Design notes for an antibody Fv against the CUB domain of human CSMD1

The target is the CUB domain of CUB and sushi domain-containing protein 1 from Homo sapiens.

Target sequence: CGGLVQGPNGTIESPGFPHGYPNYANCTWIIITGERNRIQLSFHTFALEEDFDILSVYDGQPQQGNLKVRLSGFQLPSSIVSTGSILTLWFTTDFAVSAQGFKALYEVL

Starting design: VH: QVQLQQSGAELVKPGASVKLSCKASGYTFTYRSMNWVRQRPEQGLEWIGWIKPRYGRIQYNEKFKGKATLTTDTSSSTAYMQLSRLTSEDSAVYFCARFGGTGELAYWGQGTLVTVSA VL: DIVMTQSPATLSVTPGDRVSLSCRASQSIDDKLHWYQQKSHESPRLLIKYAFERASGIPSRFSGSGSGSDFTLSINSVEPEDVGVYYCQNMYDKSTTFGAGTKLELK

Co-folded model of the target and the binder:
């Protein structure tokens, strides 16, 4: 799961979506676009076991200083816009599958 | 603002049971798990368990299975913990604490002192 | 079960000192480590979540670092009001554990 993501738009789904994500998932997606472009990330579906299964969104490379938000739970998150040409998603789950997962949409601005 | 108001101090005899309450306000009660934490005199924090009010799922620290029973009343936004078969080892302050939504214990009640005395 | 080991057990300091408190997990917990402060006769208070993110209202002199199994809470310049016990907590699985705590006291 995870990998480099390119193109003017696309989707990113948790592994196993929509039938549930696996235990001990550790997935990283790096969305890269051209210079001077930005990335908008929005969510079609979002259902993670709250408090334990986390989607972390970084504005740029996945470094501590770039963290924009940590997401969990069953409420659809607000859209996220990067400040530059890279947006990183890091998805981790614990030892039990408990929810449908997420489907995210990105678009280059 | 999130507030967790716990019930008052309890003085009980060995062998008895006690039911502690934690009334929540300032958020939608069913959206967040409630944790319970024990602190015995001059000792550290011990996690007892959490309960998700939305669908009643519970996780206990194995140490407290059979000792603690977690329930909720969603109509009153109140979480409960019953402690059974009390001994002097159960004398402690008991906190309720709510996750912030990503697993950190962001909000804490004031604690309830339970004293088990013969 | 994941065991959280905090050191030192007690740290005596002078106001203005830079201090570091250690927390080690018995296995990797990624960044799922949180720090709490408990002052005498008070409830615990969240200081740092996810190893490095200061909670709301926490002074900038507090910072956290580390990942995997080794974590550090730093206080850049200790203030007298920082006296208390500091606990780390893992949240790697649906069960959680606290360290035994580090007591911070003034000389």

Every structure and binding effect described here is a computed prediction, and none has been measured; residues are numbered sequentially along each chain.

The first design carries four substitutions, VH K52Y + R57K and VL D30I + F52Y, and it comes out behind the starting design, which remains the parent sequence. In the parent sequence, VH K52 and R57 (both CDR-H2) form salt bridges with target E49, and K52 also reaches E50. VL D30 (CDR-L1) lies against target W90, and VL F52 (CDR-L2) against target Q64 and L67. The variant has no dependable predicted placement, so its new contacts cannot be read. One likely cost is the lysine's positive charge, which tyrosine cannot replace beside two glutamates.

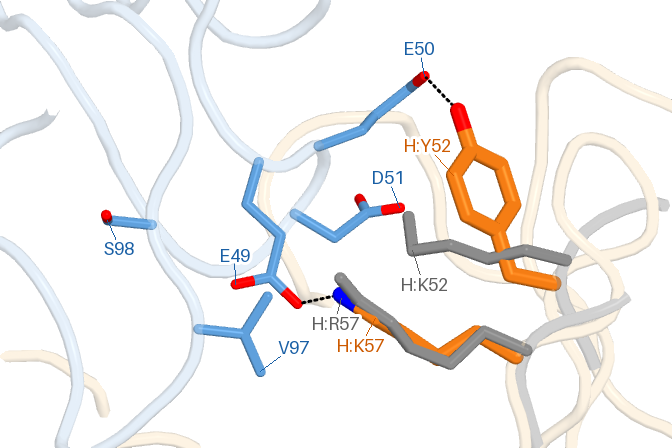
VH K52Y and R57K near target E49, E50, D51, V97 and S98, with old side chains gray, new ones orange and the target blue. The close-ups each come from a single predicted structure, whose polar contacts are dashed; the text counts only contacts that most of the models share.

The next design pairs VH S33L with VL F52L. It also comes out behind in the prediction, and the parent sequence stands. VH S33 (CDR-H1) only grazes target E50 and D51, while VL F52 covers target Q64 and L67. Again the model gives no placement firm enough to show what the leucines do. Leucine is greasy but lacks the broad aromatic ring of phenylalanine, which may matter at VL 52.

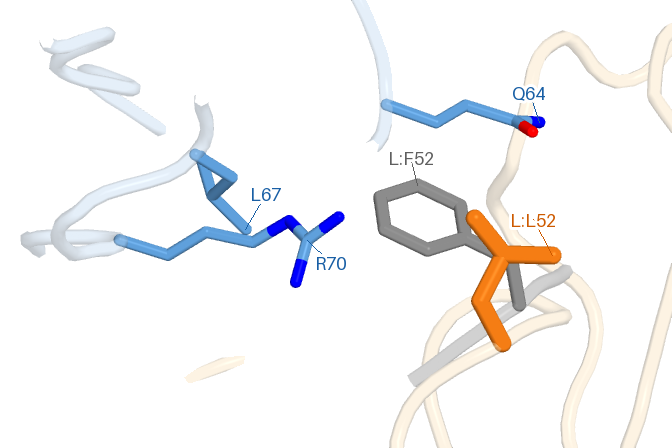
VL F52L near target Q64, L67 and R70.

VH G100A + VL Y50D + F52R follows, and this design falls far behind, leaving the parent sequence unchanged. VH G100 (CDR-H3) sits lightly against target D51, VL Y50 (CDR-L2) rests on target R70, and VL F52 keeps its place over Q64 and L67. No reliable pose shows where the replacements go. An arginine at VL 52 probably suits the apolar side chain of target L67 poorly, though the three changes cannot be separated.

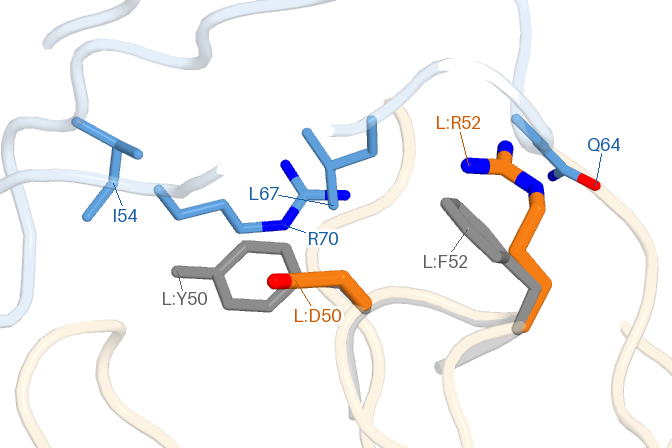
VL F52R and Y50D near target I54, Q64, L67 and R70, with the variant laid onto the earlier design's pose.

VH R57A + F99R comes out level with the parent sequence, so neither substitution is carried forward. R57 gives up its salt bridge with target E49, and A57 merely grazes V97. At position 99 in CDR-H3, arginine rests on target D51 and F52 just as phenylalanine does. VH K52 shifts to lie against E49 and F52 but loses its H-bond to the backbone of E50. Arginine's positive charge near D51 may help offset the lost salt bridge.

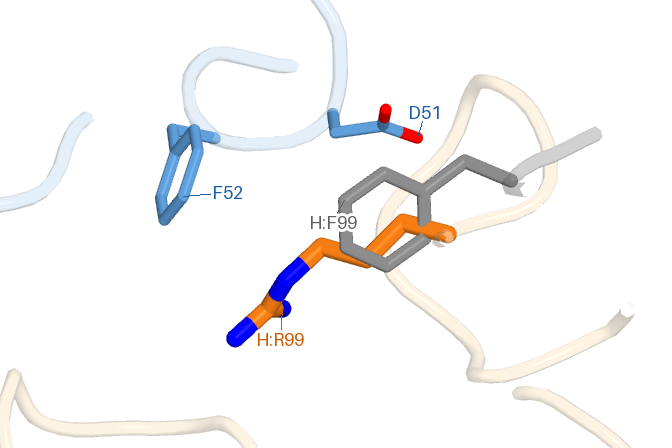
VH F99R near target D51 and F52.

VH S33Y + VL M91L comes out ahead in the prediction and becomes the new parent sequence. Where S33 touched the target only lightly, Y33 forms an H-bond with target E49 and lies against E49, E50 and F52. VL L91 (CDR-L3) keeps the contact with target F52 that methionine had. Nearby, the backbones of VL D93 and K94 gain H-bonds to target D94, while VH K52 loses its H-bond to the backbone of E50. Tyrosine offers both a ring and a polar hydroxyl, a plausible source of the gain, but the pair is tested together.

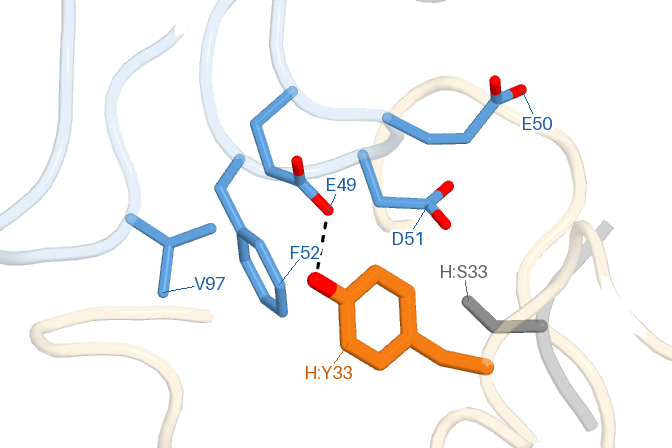
VH S33Y near target E49, E50, D51, F52 and V97.

To that parent sequence the next design adds VH Y31D and VL A55L + K94R + S95R, and it comes out ahead, so all four substitutions are kept. VL R94 (CDR-L3) holds the lysine's contacts with target F52 and F95 and its backbone H-bond to D94, but loses the one with A96. VH D31 (CDR-H1) just grazes target E50, while VL L55 and R95 have no steady target contact, like the residues they replace. These contacts do not explain the improvement.

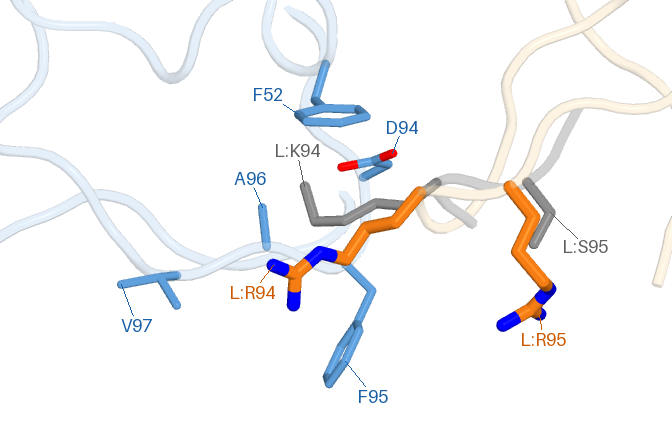
VL K94R and S95R near target F52, D94, F95, A96 and V97.

VH R32H + VL K32R comes out about even with the parent sequence, which is retained. VH R32 (CDR-H1) makes a salt bridge with target E50; H32 keeps an H-bond to the same residue. VL R32 (CDR-L1) preserves the lysine's H-bond to target T92 and adds one to the backbone of target F52. Both replacements are polar side chains that can still hydrogen-bond, which fits the small overall effect.

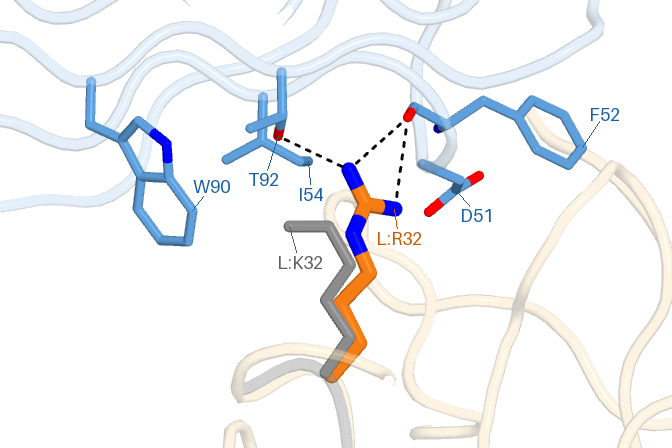
VL K32R near target D51, F52, I54, W90 and T92.

VH R32T + G103E and VL D30W + F52L make up the next design, which drops far behind; the parent sequence stays. Four contacts are put at risk: VH R32 with target E50, the backbone H-bond from VH G103 (CDR-H3) to D51, VL D30 against W90, and VL F52 over Q64 and L67. The modelled complex is too uncertain to show what replaces them. Glutamate at VH 103 would bring a negative charge towards target D51, a likely but unisolated problem.

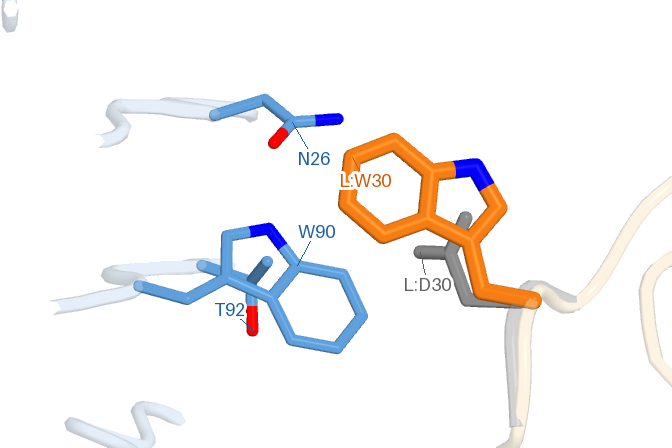
VL D30W near target N26, W90 and T92, with the variant laid onto the earlier design's pose.

VH R32H + Y33P comes out far behind in the prediction, and the parent sequence is kept. H32 now only brushes target E50. P33 still lies against target F52 but loses tyrosine's H-bond to E49. VL R94 gains a salt bridge with target D94 and an H-bond to the backbone of V97, yet this does not rescue the design. Since R32H also appears in the level design above, the loss of tyrosine's ring and hydroxyl is the likelier cause.

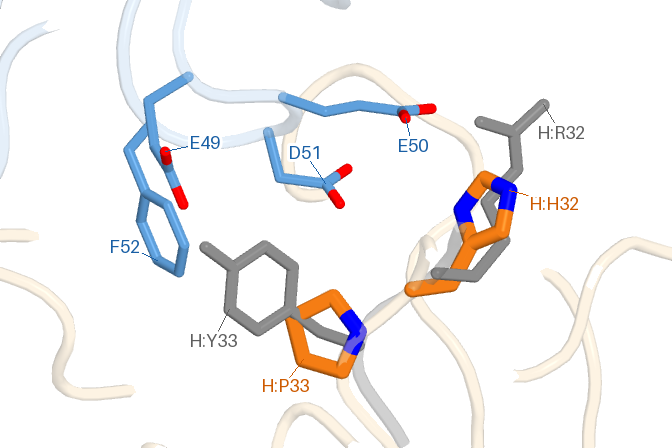
VH Y33P and R32H near target E49, E50, D51 and F52.

VH T102D + VL Y50R + F52T also lands far behind, with no change to the parent sequence. VH T102 (CDR-H3) gives a backbone H-bond to target D51 and rests on I54; VL Y50 covers R70, and VL F52 covers Q64 and L67. None of the new side chains has a trustworthy position. An aspartate at VH 102 would probably repel target D51.

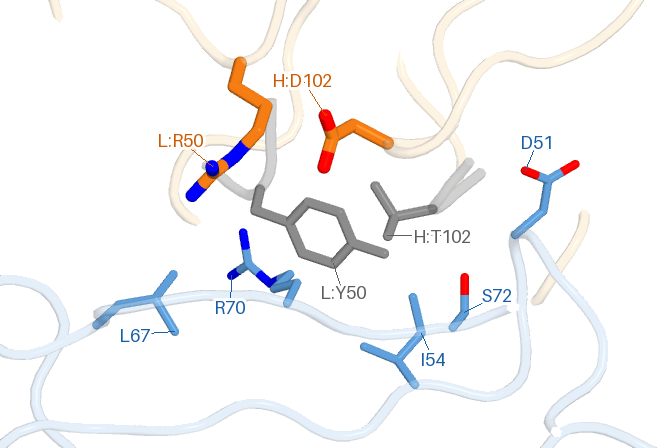
VH T102D and VL Y50R near target D51, I54, L67, R70 and S72.

VH R57D + T102N + VL D93Q comes out far behind as well, and the parent sequence holds. Here the contacts can be read. N102 keeps the backbone H-bond to target D51 and the contact with I54, and VL Q93 (CDR-L3) keeps its H-bond to target Y24. VH D57, however, loses the salt bridge with E49 and the contact with V97, while VH E104 comes close to D51, like charge to like. The acid at 57, facing acidic E49, is the leading suspect, especially as alanine there appears in a level design.

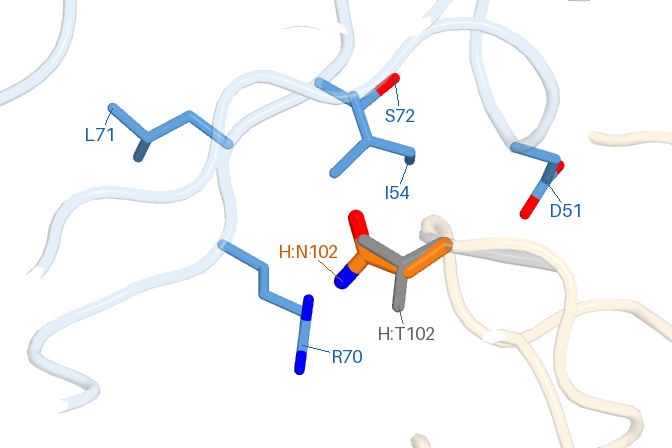
VH T102N near target D51, I54, R70, L71 and S72.

VH G101D joins VL D30G + Y50S + D93E in a design that ranks far behind, so the parent sequence remains. VH G101 (CDR-H3) pairs backbone to backbone with target D51. On the light chain, D30 lies on target W90, Y50 on R70, and D93 forms an H-bond with Y24. The prediction loses any settled arrangement. Glycine has no side chain, and adding one so close to D51 may crowd the pairing.

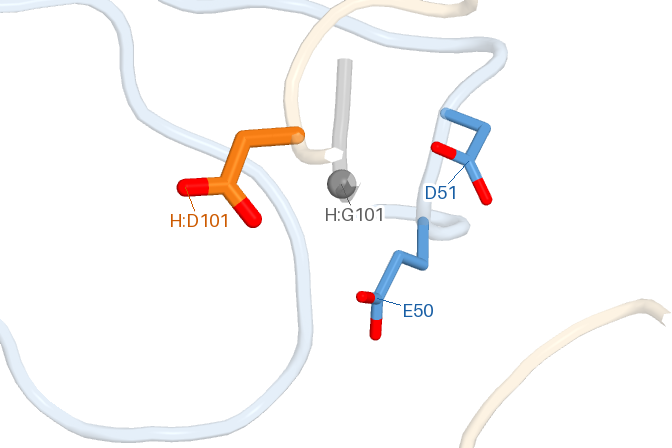
VH G101D near target E50 and D51, with the variant laid onto the earlier design's pose.

VH F99L + G101V and VL Y50E + L91I come next, again far behind the parent sequence, which is unchanged. F99 lies against target D51, G101 pairs with D51's backbone, VL Y50 rests on R70, and VL L91 touches D51 and F52. The new contacts are not resolved. Valine at 101 is uncharged, so bulk is a more general explanation than charge at this position.

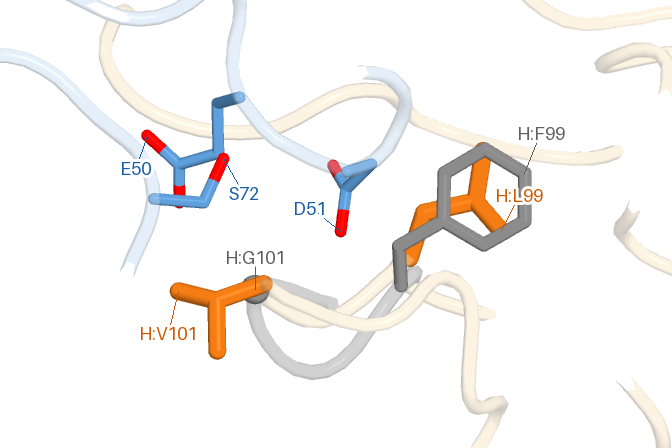
VH G101V and F99L near target E50, D51 and S72, with the variant laid onto the earlier design's pose.

VH G101F + VL D31Q comes out far behind too, and is not carried forward. G101 would have to keep its backbone pairing with target D51 while carrying a large ring. VL D31 (CDR-L1) makes a salt bridge with target R70 and lies against W90; glutamine has no charge to maintain that bridge. With no dependable pose, the two effects cannot be told apart, though bulk at 101 again fits the result.

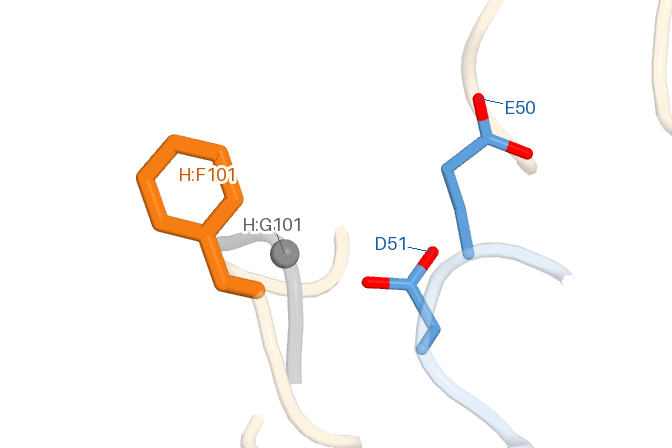
VH G101F near target E50 and D51.

VH R32H + R54E + Y55N comes out ahead in the prediction, and all three substitutions enter the parent sequence. H32 exchanges arginine's salt bridge with target E50 for an H-bond. Positions 54 and 55 (CDR-H2) have no steady target contact before or after. The contacts therefore leave the gain unexplained.

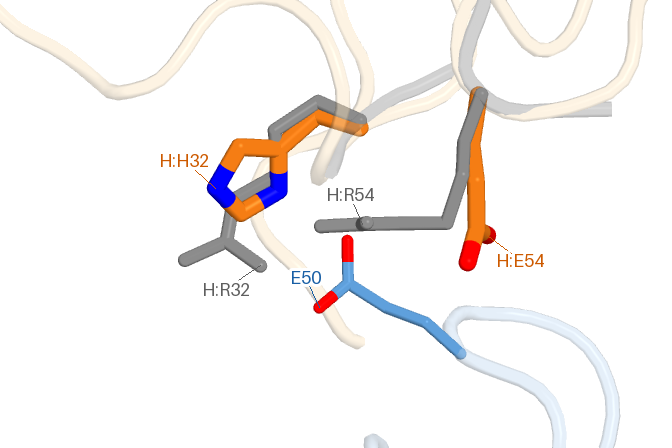
VH R32H and R54E near target E50.

VH F99L + G100N and VL F52D + L91K fall far behind, and the parent sequence stays in place. L99 still rests on target D51, and N100 touches it lightly. VL D52 keeps Q64 but loses L67, while VL K91 keeps F52 but loses D51. VL R94 gains a salt bridge with target D94, but VL D93 loses its packing on Y24 and its H-bond to the backbone of F95. A charged aspartate is probably a poor partner for apolar L67.

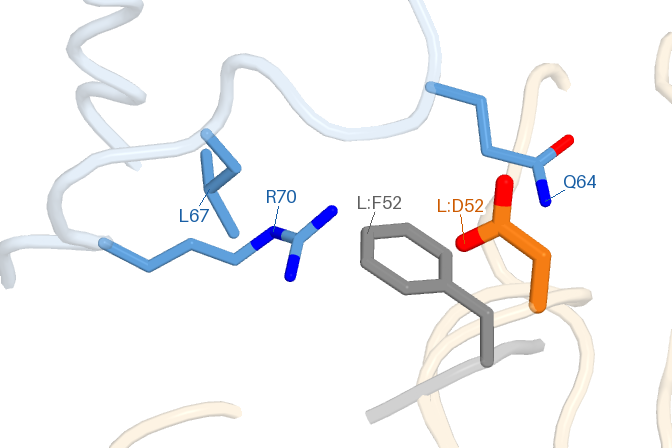
VL F52D near target Q64, L67 and R70.

The best design overall is therefore the one carrying VH Y31D + R32H + S33Y + R54E + Y55N and VL A55L + M91L + K94R + S95R, and it comes out far ahead of the starting design in the prediction.

Final design: VH: QVQLQQSGAELVKPGASVKLSCKASGYTFTDHYMNWVRQRPEQGLEWIGWIKPENGRIQYNEKFKGKATLTTDTSSSTAYMQLSRLTSEDSAVYFCARFGGTGELAYWGQGTLVTVSA VL: DIVMTQSPATLSVTPGDRVSLSCRASQSIDDKLHWYQQKSHESPRLLIKYAFERLSGIPSRFSGSGSGSDFTLSINSVEPEDVGVYYCQNLYDRRTTFGAGTKLELK

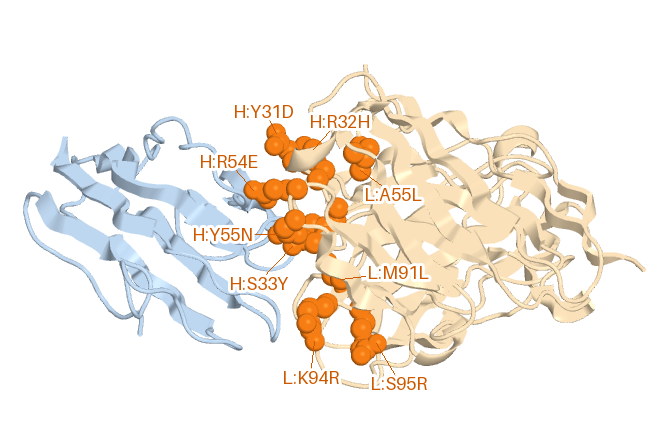
The whole final complex, with the target pale blue, the binder pale orange and the side chains that differ from the start as orange spheres.

What the predictions favor for this target is a binder that meets its acidic stretch, E49 to D51, with polar or positive side chains and a close-fitting CDR-H3 backbone. At VH 33, tyrosine serves E49 and F52 together. At VH 32, histidine or arginine can engage E50. Arginine at VH 57 pairs with E49; alanine may be tolerated, but an acid is best avoided. VH G101 should stay glycine, since aspartate, valine and phenylalanine all appear in designs that fall far behind, though never alone. Acids at VH 102 and 103 look risky beside D51.

On the light chain, VL F52 is best left as phenylalanine over Q64 and L67: tyrosine, leucine, threonine, arginine and aspartate all accompany losses. VL Y50 is best kept over R70, where even acids, which could in principle pair with the arginine, appear only in failing company. VL D31 offers R70 a negative charge, and lysine or arginine at VL 32 can reach T92. Leucine at VL 91 and arginine at VL 94 suit the surface around F52. Because most substitutions are tested in groups, these are preferences to test one at a time, not settled rules.